Nanobody variants against the nitrogen fixation protein NifT

The target was NifT, a small bacterial protein associated with nitrogen fixation. Its binding site lay mostly on strands, with contributions from helical and loop residues. No measured affinities or structures support what follows, since every pose and outcome was computed.

Target sequence: MPNLIISRESSGALQAYIAKKDLELPINSLQFDHADQWGGEIELGDGSKFYIEPVSPAPSLPKTFRARRA

Starting nanobody (VHH) sequence: EVQLVESGGGLVQPGGSLRLSCAASGFTFSEFAMSWVRQAPGKGLEWIGTIQRDESTYYNPSLKSLVTISRDNSKNTLYLQMNSLRAEDTATYYCAARPPPPGDDVSQLKRYWGQGTTVTVSS

Here is the predicted structure of the unmutated complex.
Amino acid sequence: MPNLIISRESSGALQAYIAKKDLELPINSLQFDHADQWGGEIELGDGSKFYIEPVSPAPSLPKTFRARRA
Amino acid sequence: EVQLVESGGGLVQPGGSLRLSCAASGFTFSEFAMSWVRQAPGKGLEWIGTIQRDESTYYNPSLKSLVTISRDNSKNTLYLQMNSLRAEDTATYYCAARPPPPGDDVSQLKRYWGQGTTVTVSS
Repeated sequence: MPNLIISRESSGALQAYIAKKDLELPINSLQFDHADQWGGEIELGDGSKFYIEPVSPAPSLPKTFRARRA
Repeated sequence: EVQLVESGGGLVQPGGSLRLSCAASGFTFSEFAMSWVRQAPGKGLEWIGTIQRDESTYYNPSLKSLVTISRDNSKNTLYLQMNSLRAEDTATYYCAARPPPPGDDVSQLKRYWGQGTTVTVSS
């Protein structure tokens, strides 16, 4: 299960860094991006998909998350 | 001092091809992942693709059939080959470099950007 470092730019856009691959990609979509529910399915800029167990409340970013391929 | 200088932009007709270059200095080029990003007039940044240190490539699926990213570490140069260009490909094209961060220190997720080279696709 890869670790993803997720950060939010000032524009509100999200980026994901996959440390084991030394690869940073934009996040195209995140299933839940709400103050009271955050996470779920993630689609990266290259079309790859991951899953982060949803949390409440939304975390402070940047932060490292454990993800699985979806 | 890290410097990235894009070149090769200009006016090209629809259906044409163009190769952009990004000359890099001030860092060990072979140790960095490199990316191409573009910005059409009045639009946000659009990620095109990334080439890793081992030359593995990752592309935006909407552009994958039209572009090829390569690198020449002996010349400290990143390339973007674009084919079958359309008016919607009119944009400023930027290269970016990202060093590998030490450990899990998220404060080290910095990128260096070039000044951009402008591509105009028009008949």

Residues are numbered sequentially along each chain, not by an antibody scheme. At the start, the binder's framework residue Trp47 lay against target Leu25, Pro26, Gly45 and Asp46, and its Pro61 also met Asp46. CDR2 covered target Lys21, Asp22 and Leu23. CDR3 rested on target Ile5, Tyr17 and Pro62 and formed salt bridges with target Asp22 and Glu24. Each mutant was made from the best design so far and compared with it.

The CDR2 mutation Q52Y decreased predicted affinity. Binder Gln52 had hydrogen bonded to the backbone of target Lys21 and Asp22, whereas the tyrosine mutant could not be placed reliably. A rigid aromatic ring may have been too bulky so close to the target backbone.

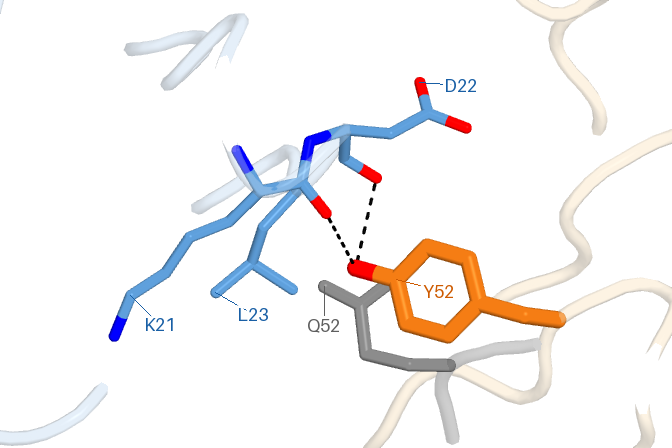
Q52Y beside target Lys21, Asp22 and Leu23, with the old side chain in gray, the new one in orange and target residues in blue. Dashes in these pictures mark polar contacts in a single prediction; some don't hold up in repeat predictions, and the text doesn't count them.

Y59N, also in CDR2, left predicted affinity about unchanged and was not kept. Tyrosine and asparagine alike only grazed target Gly45 and Asp46, which suggested that this side chain contributed little to the interface.

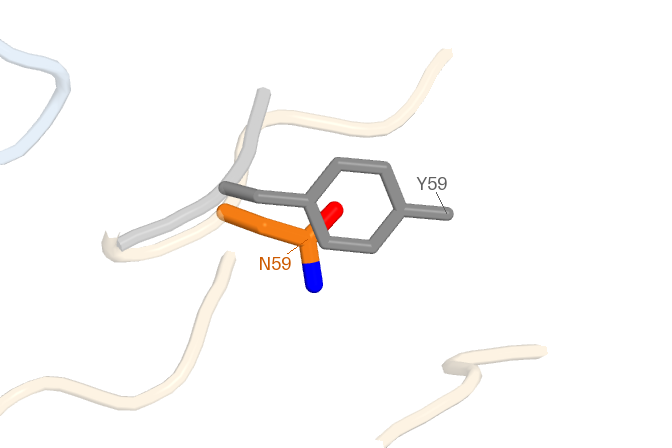
Y59N, with no target residue near enough to be drawn.

The Y58I mutant was far inferior by the score. Binder Tyr58 had rested against target Leu23, and with isoleucine no dependable pose emerged. Isoleucine is hydrophobic too, so nonpolar character alone was apparently insufficient, and the particular shape of tyrosine probably mattered.

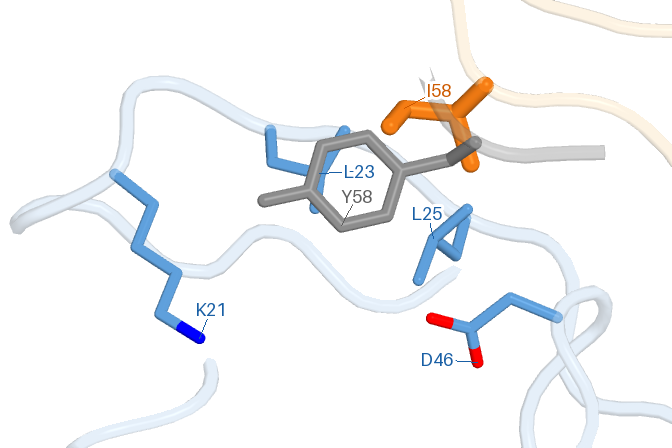
Y58I with target Lys21, Leu23, Leu25 and Asp46.

With R53T in CDR2, predicted affinity decreased. Binder Arg53 had formed a salt bridge with target Asp22, which a short, neutral threonine cannot do. That loss may have contributed, but the mutant's pose was too uncertain to confirm it.

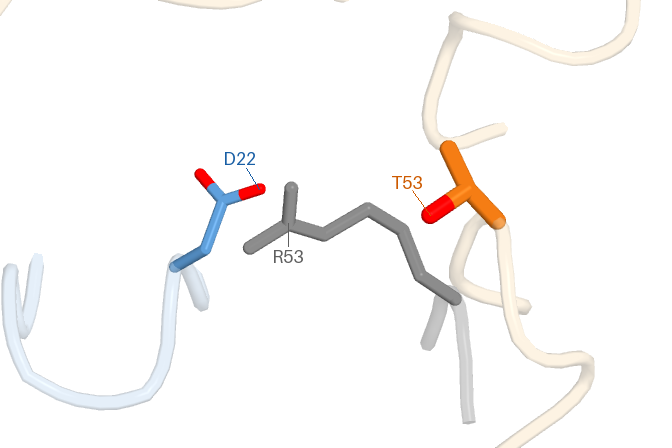
R53T with target Asp22.

A mutant combining R98K, V106F and R111N in CDR3 was far inferior by the score. Binder Arg98 had lain against target Tyr17 and Glu24 while holding Asp22 through a salt bridge and a hydrogen bond to its backbone. Binder Val106 had touched target Ile5 and Pro62, and binder Arg111 had paired with target Glu24. No reliable pose remained, and the damage could not be assigned to any one mutation.

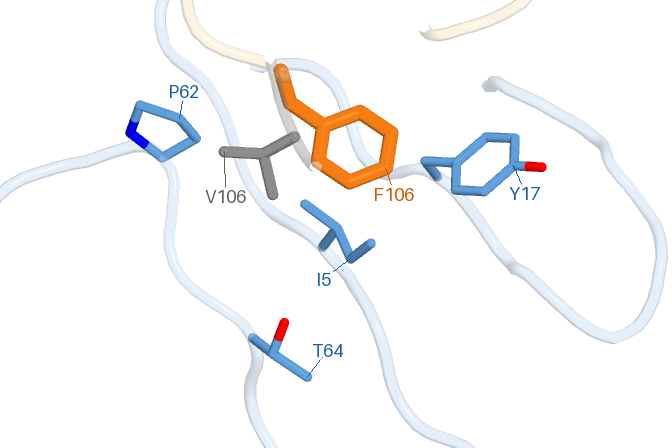
V106F with target Ile5, Tyr17, Pro62 and Thr64.

Together, the CDR3 mutations P101V and R111K increased predicted affinity, and this mutant replaced the start as the best design so far. Binder Val101 lay against target Tyr17, as the proline had. Binder Lys111 kept the salt bridge to target Glu24 and also reached Glu9. A positive charge shared between these carboxylates could have helped, as could a better fit of valine against the ring, but neither mutation was tested alone.

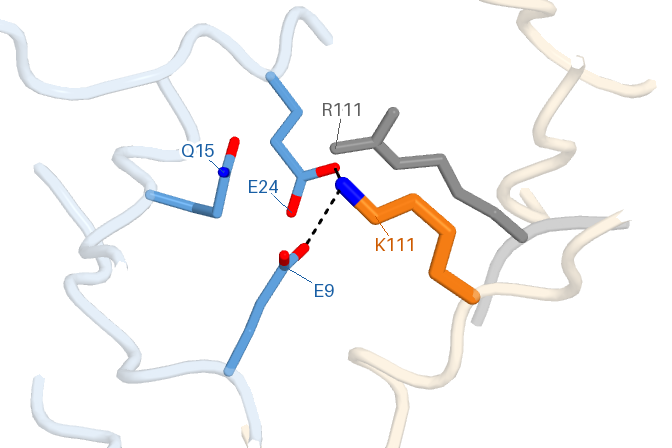
R111K with target Glu9, Gln15 and Glu24.

The combination of Y58N, P100S and K111I was inferior by the score. The nanobody adopted a different pose. Binder residue 58 left target Leu23 and merely brushed Gln37, while binder residue 100 lost its slight contact with target Asp22. Binder Ile111, unable to form salt bridges with target Glu9 and Glu24, ended up skimming Met1 and Glu53. Removing both an aromatic contact and a charge may have undermined the earlier arrangement.

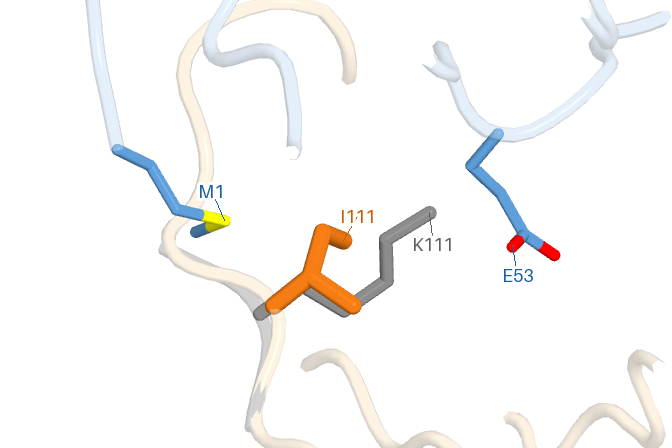
K111I with target Met1 and Glu53, the old binder laid onto the new pose.

Predicted affinity decreased sharply with R53S, Y59I and K111T, and the model found no convincing placement. In the best design so far, binder Arg53 only grazed target Asp22, and binder Tyr59 was similarly marginal at target Gly45 and Asp46. Loss of the salt bridges from binder Lys111 to target Glu9 and Glu24 was therefore a plausible cause, though not an isolated one.

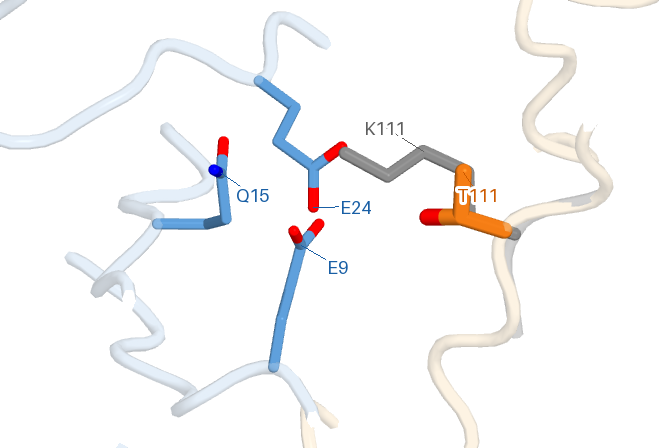
K111T laid onto the earlier design's pose, with target Glu9, Gln15 and Glu24.

The CDR3 mutant carrying P100D and G103I was far inferior by the score and had no trustworthy pose. Binder Pro100 and Gly103 had made only glancing contact with target Asp22 and Ala19, respectively, so lost contacts explained little. Proline and glycine often set the shape of a loop, and a new aspartate might also have been repelled by target Asp22.

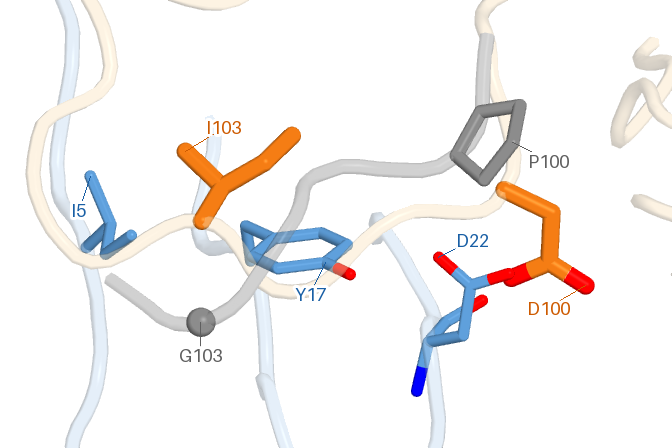
G103I and P100D laid onto the earlier design's pose, with target Ile5, Tyr17 and Asp22.

Q52L increased predicted affinity and was carried forward. Binder Gln52 had hydrogen bonded to the backbone of target Lys21 and Asp22 and touched Leu23, whereas leucine kept only the Leu23 contact. Interface hydrogen bonds must repay the cost of taking polar groups out of water, so a nonpolar contact can be the better bargain. Given the decrease with tyrosine, this position seemed to suit a hydrophobic side chain of moderate size.

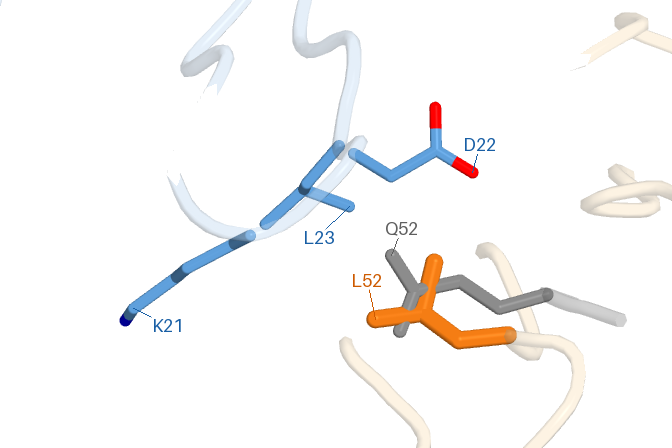
Q52L with target Lys21, Asp22 and Leu23.

A mutant with Y59R, L109Y and K111R was inferior by the score. Binder Leu109 had lain against target Ile5 and Tyr17, and tyrosine kept those contacts while adding hydrogen bonds to Ser7 and Glu24. Binder Arg111 paired with target Glu9 and Glu24, where the parent's lysine reached only Glu24, and binder Arg59 hardly met target Asp46. The contacts did not explain the result, and a richer set of interactions was no guarantee of a better design.

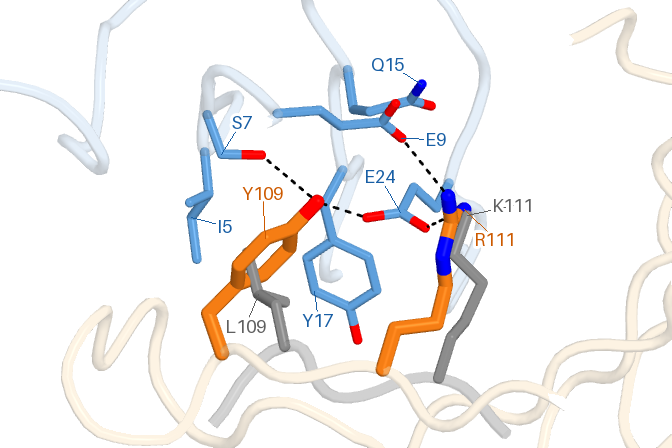
L109Y and K111R with target Ile5, Ser7, Glu9, Gln15, Tyr17 and Glu24.

R53H, G103N and V106P gave a mutant that was superior by the score, and all three were kept. Binder positions 53 and 103 had no persistent target contact before or after. Binder Pro106 retained valine's contacts with target Ile5 and Pro62 and extended to Lys63, while binder Asp104 settled against target Ala19. Proline may have stiffened CDR3 in a useful shape, although its effect was not separated from those of the other mutations.

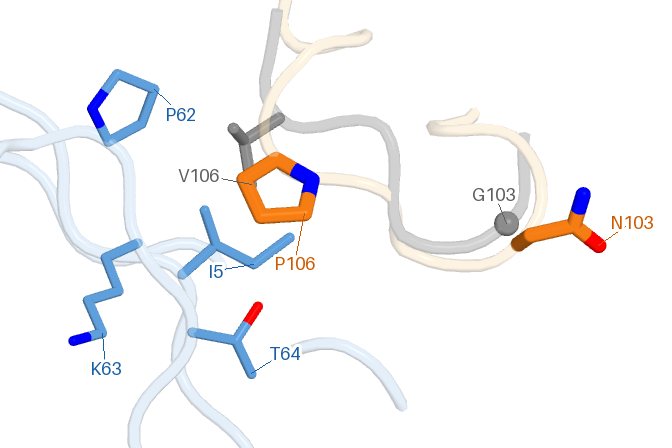
V106P and G103N with target Ile5, Pro62, Lys63 and Thr64.

With R98F, predicted affinity decreased. Binder Arg98 had lain against target Tyr17 and Glu24, and in this background its salt bridge went to Glu24. Phenylalanine still touched Glu24 but lost both the charge pairing and the Tyr17 contact. This acidic part of the target appeared to favor a long, positive side chain over a neutral ring.

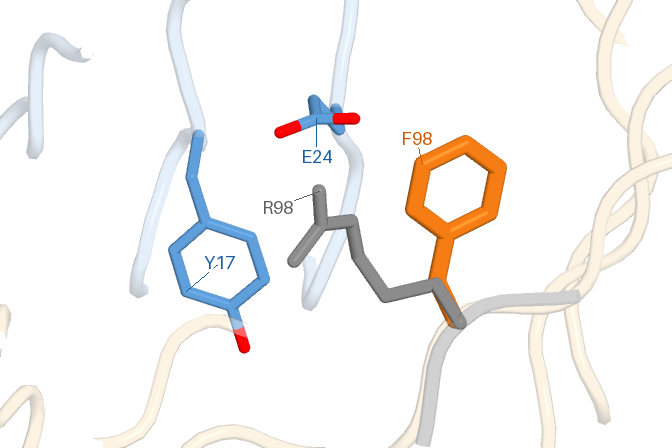
R98F with target Tyr17 and Glu24.

The V101Q mutant was far inferior by the score. Like valine, binder Gln101 rested on target Tyr17, and it added a backbone hydrogen bond to that residue. However, binder Asp104 left target Ala19 and formed hydrogen bonds with Asn3 and Thr64. The polar substitution may have rearranged the loop at a cost that the new bonds did not repay.

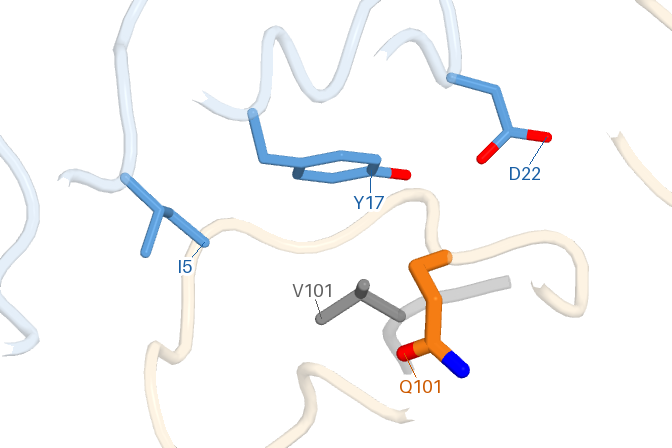
V101Q with target Ile5, Tyr17 and Asp22.

Combining D104Y, L109F and K111R decreased predicted affinity. Binder residue 104 still met target Ala19, and binder residue 111 still paired with target Glu9 and Glu24. Binder Phe109, however, gave up leucine's contacts with target Ile5, Tyr17 and Pro62 and lay against Glu24 instead. Elsewhere, binder Pro106 lost target Lys63, and binder Arg98 regained its bonds to target Asp22. Leaving the hydrophobic patch was a plausible cost, though L109F was not tested alone.

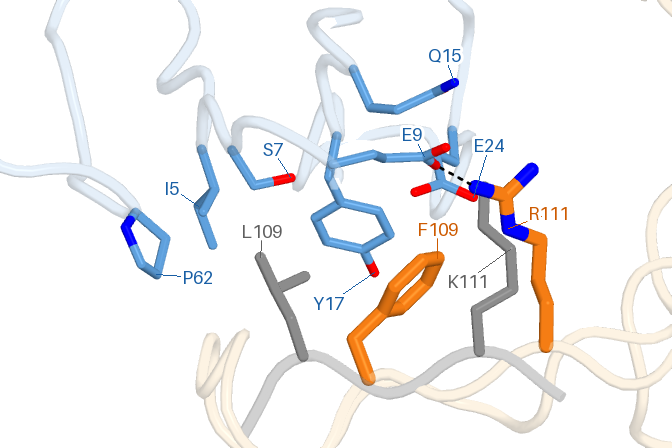
L109F and K111R with target Ile5, Ser7, Glu9, Gln15, Tyr17, Glu24 and Pro62.

The CDR2 mutation T50Y caused a large decrease in predicted affinity. Binder Thr50 had touched target Leu23. Tyrosine kept that contact, reached target Glu24 and hydrogen bonded to its backbone. These gains did not account for the outcome, but the much larger side chain may have crowded the interface.

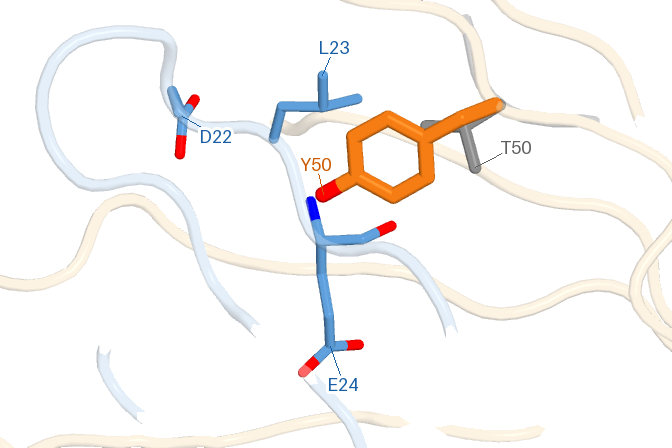
T50Y with target Asp22, Leu23 and Glu24.

The mutant with Y58W, Y59W and V101T was far inferior by the score. Binder Trp58 kept target Leu23 and added Lys21, while binder Trp59 stayed at the fringe of target Gly45 and Asp46. Binder Thr101 remained on target Tyr17 and gained a backbone hydrogen bond to it, and binder Asp104 lost target Ala19. The resemblance to V101Q suggested a penalty for polarity at position 101, although the bulky tryptophans could also have contributed.

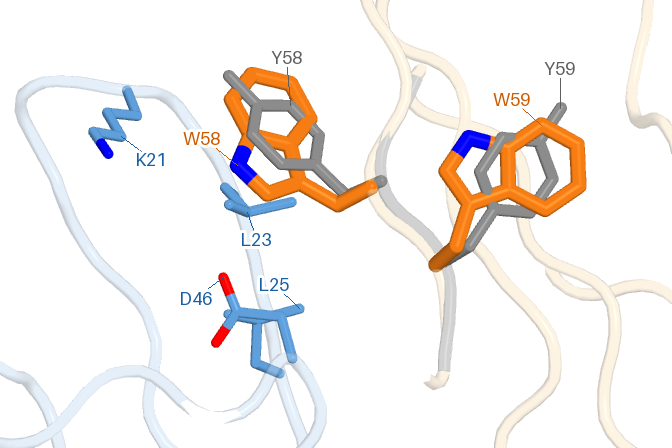
Y58W and Y59W with target Lys21, Leu23, Leu25 and Asp46.

The best design overall carried Q52L, R53H, P101V, G103N, V106P and R111K. It was far superior to the start by the score, and its interface was predicted with confidence.

Final nanobody sequence: EVQLVESGGGLVQPGGSLRLSCAASGFTFSEFAMSWVRQAPGKGLEWIGTILHDESTYYNPSLKSLVTISRDNSKNTLYLQMNSLRAEDTATYYCAARPPVPNDDPSQLKKYWGQGTTVTVSS

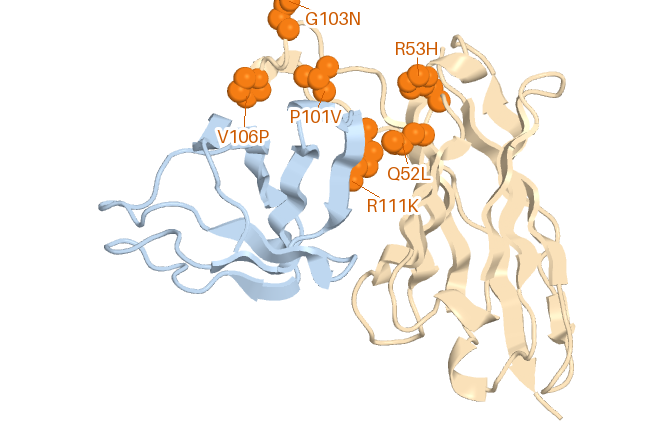
The whole final complex, with the target in pale blue, the binder in pale orange and the side chains that differ from the start as orange spheres.

The predictions favored a binder that covered the hydrophobic patches of NifT with closely fitting side chains. Around target Leu23, this meant a small threonine at binder position 50, leucine at 52 and tyrosine at 58. Across target Ile5, Tyr17 and Pro62, it meant the compact, nonpolar Val101, Pro106 and Leu109 of the binder, with its Asp104 resting on target Ala19. The target's acidic residues were best met by positive charges, with binder Arg98 at Glu24 and binder Lys111 at Glu9 and Glu24. The binder's framework residues Trp47 and Pro61 completed the interface but were never varied.

The predictions disfavored aromatic rings at binder positions 50, 52 and 98, isoleucine at 58 and glutamine at 101. Threonine at 53 was also unfavorable in the starting background, although that position made no lasting contact in the end. Less certainly, because the mutations came in groups, they argued against aromatic residues at 109, loss of the charge at 111 and replacement of Pro100. Added bulk and extra hydrogen bonds repeatedly accompanied lower predicted affinity, so this site appeared to favor snug nonpolar packing with well-placed positive charges beside it.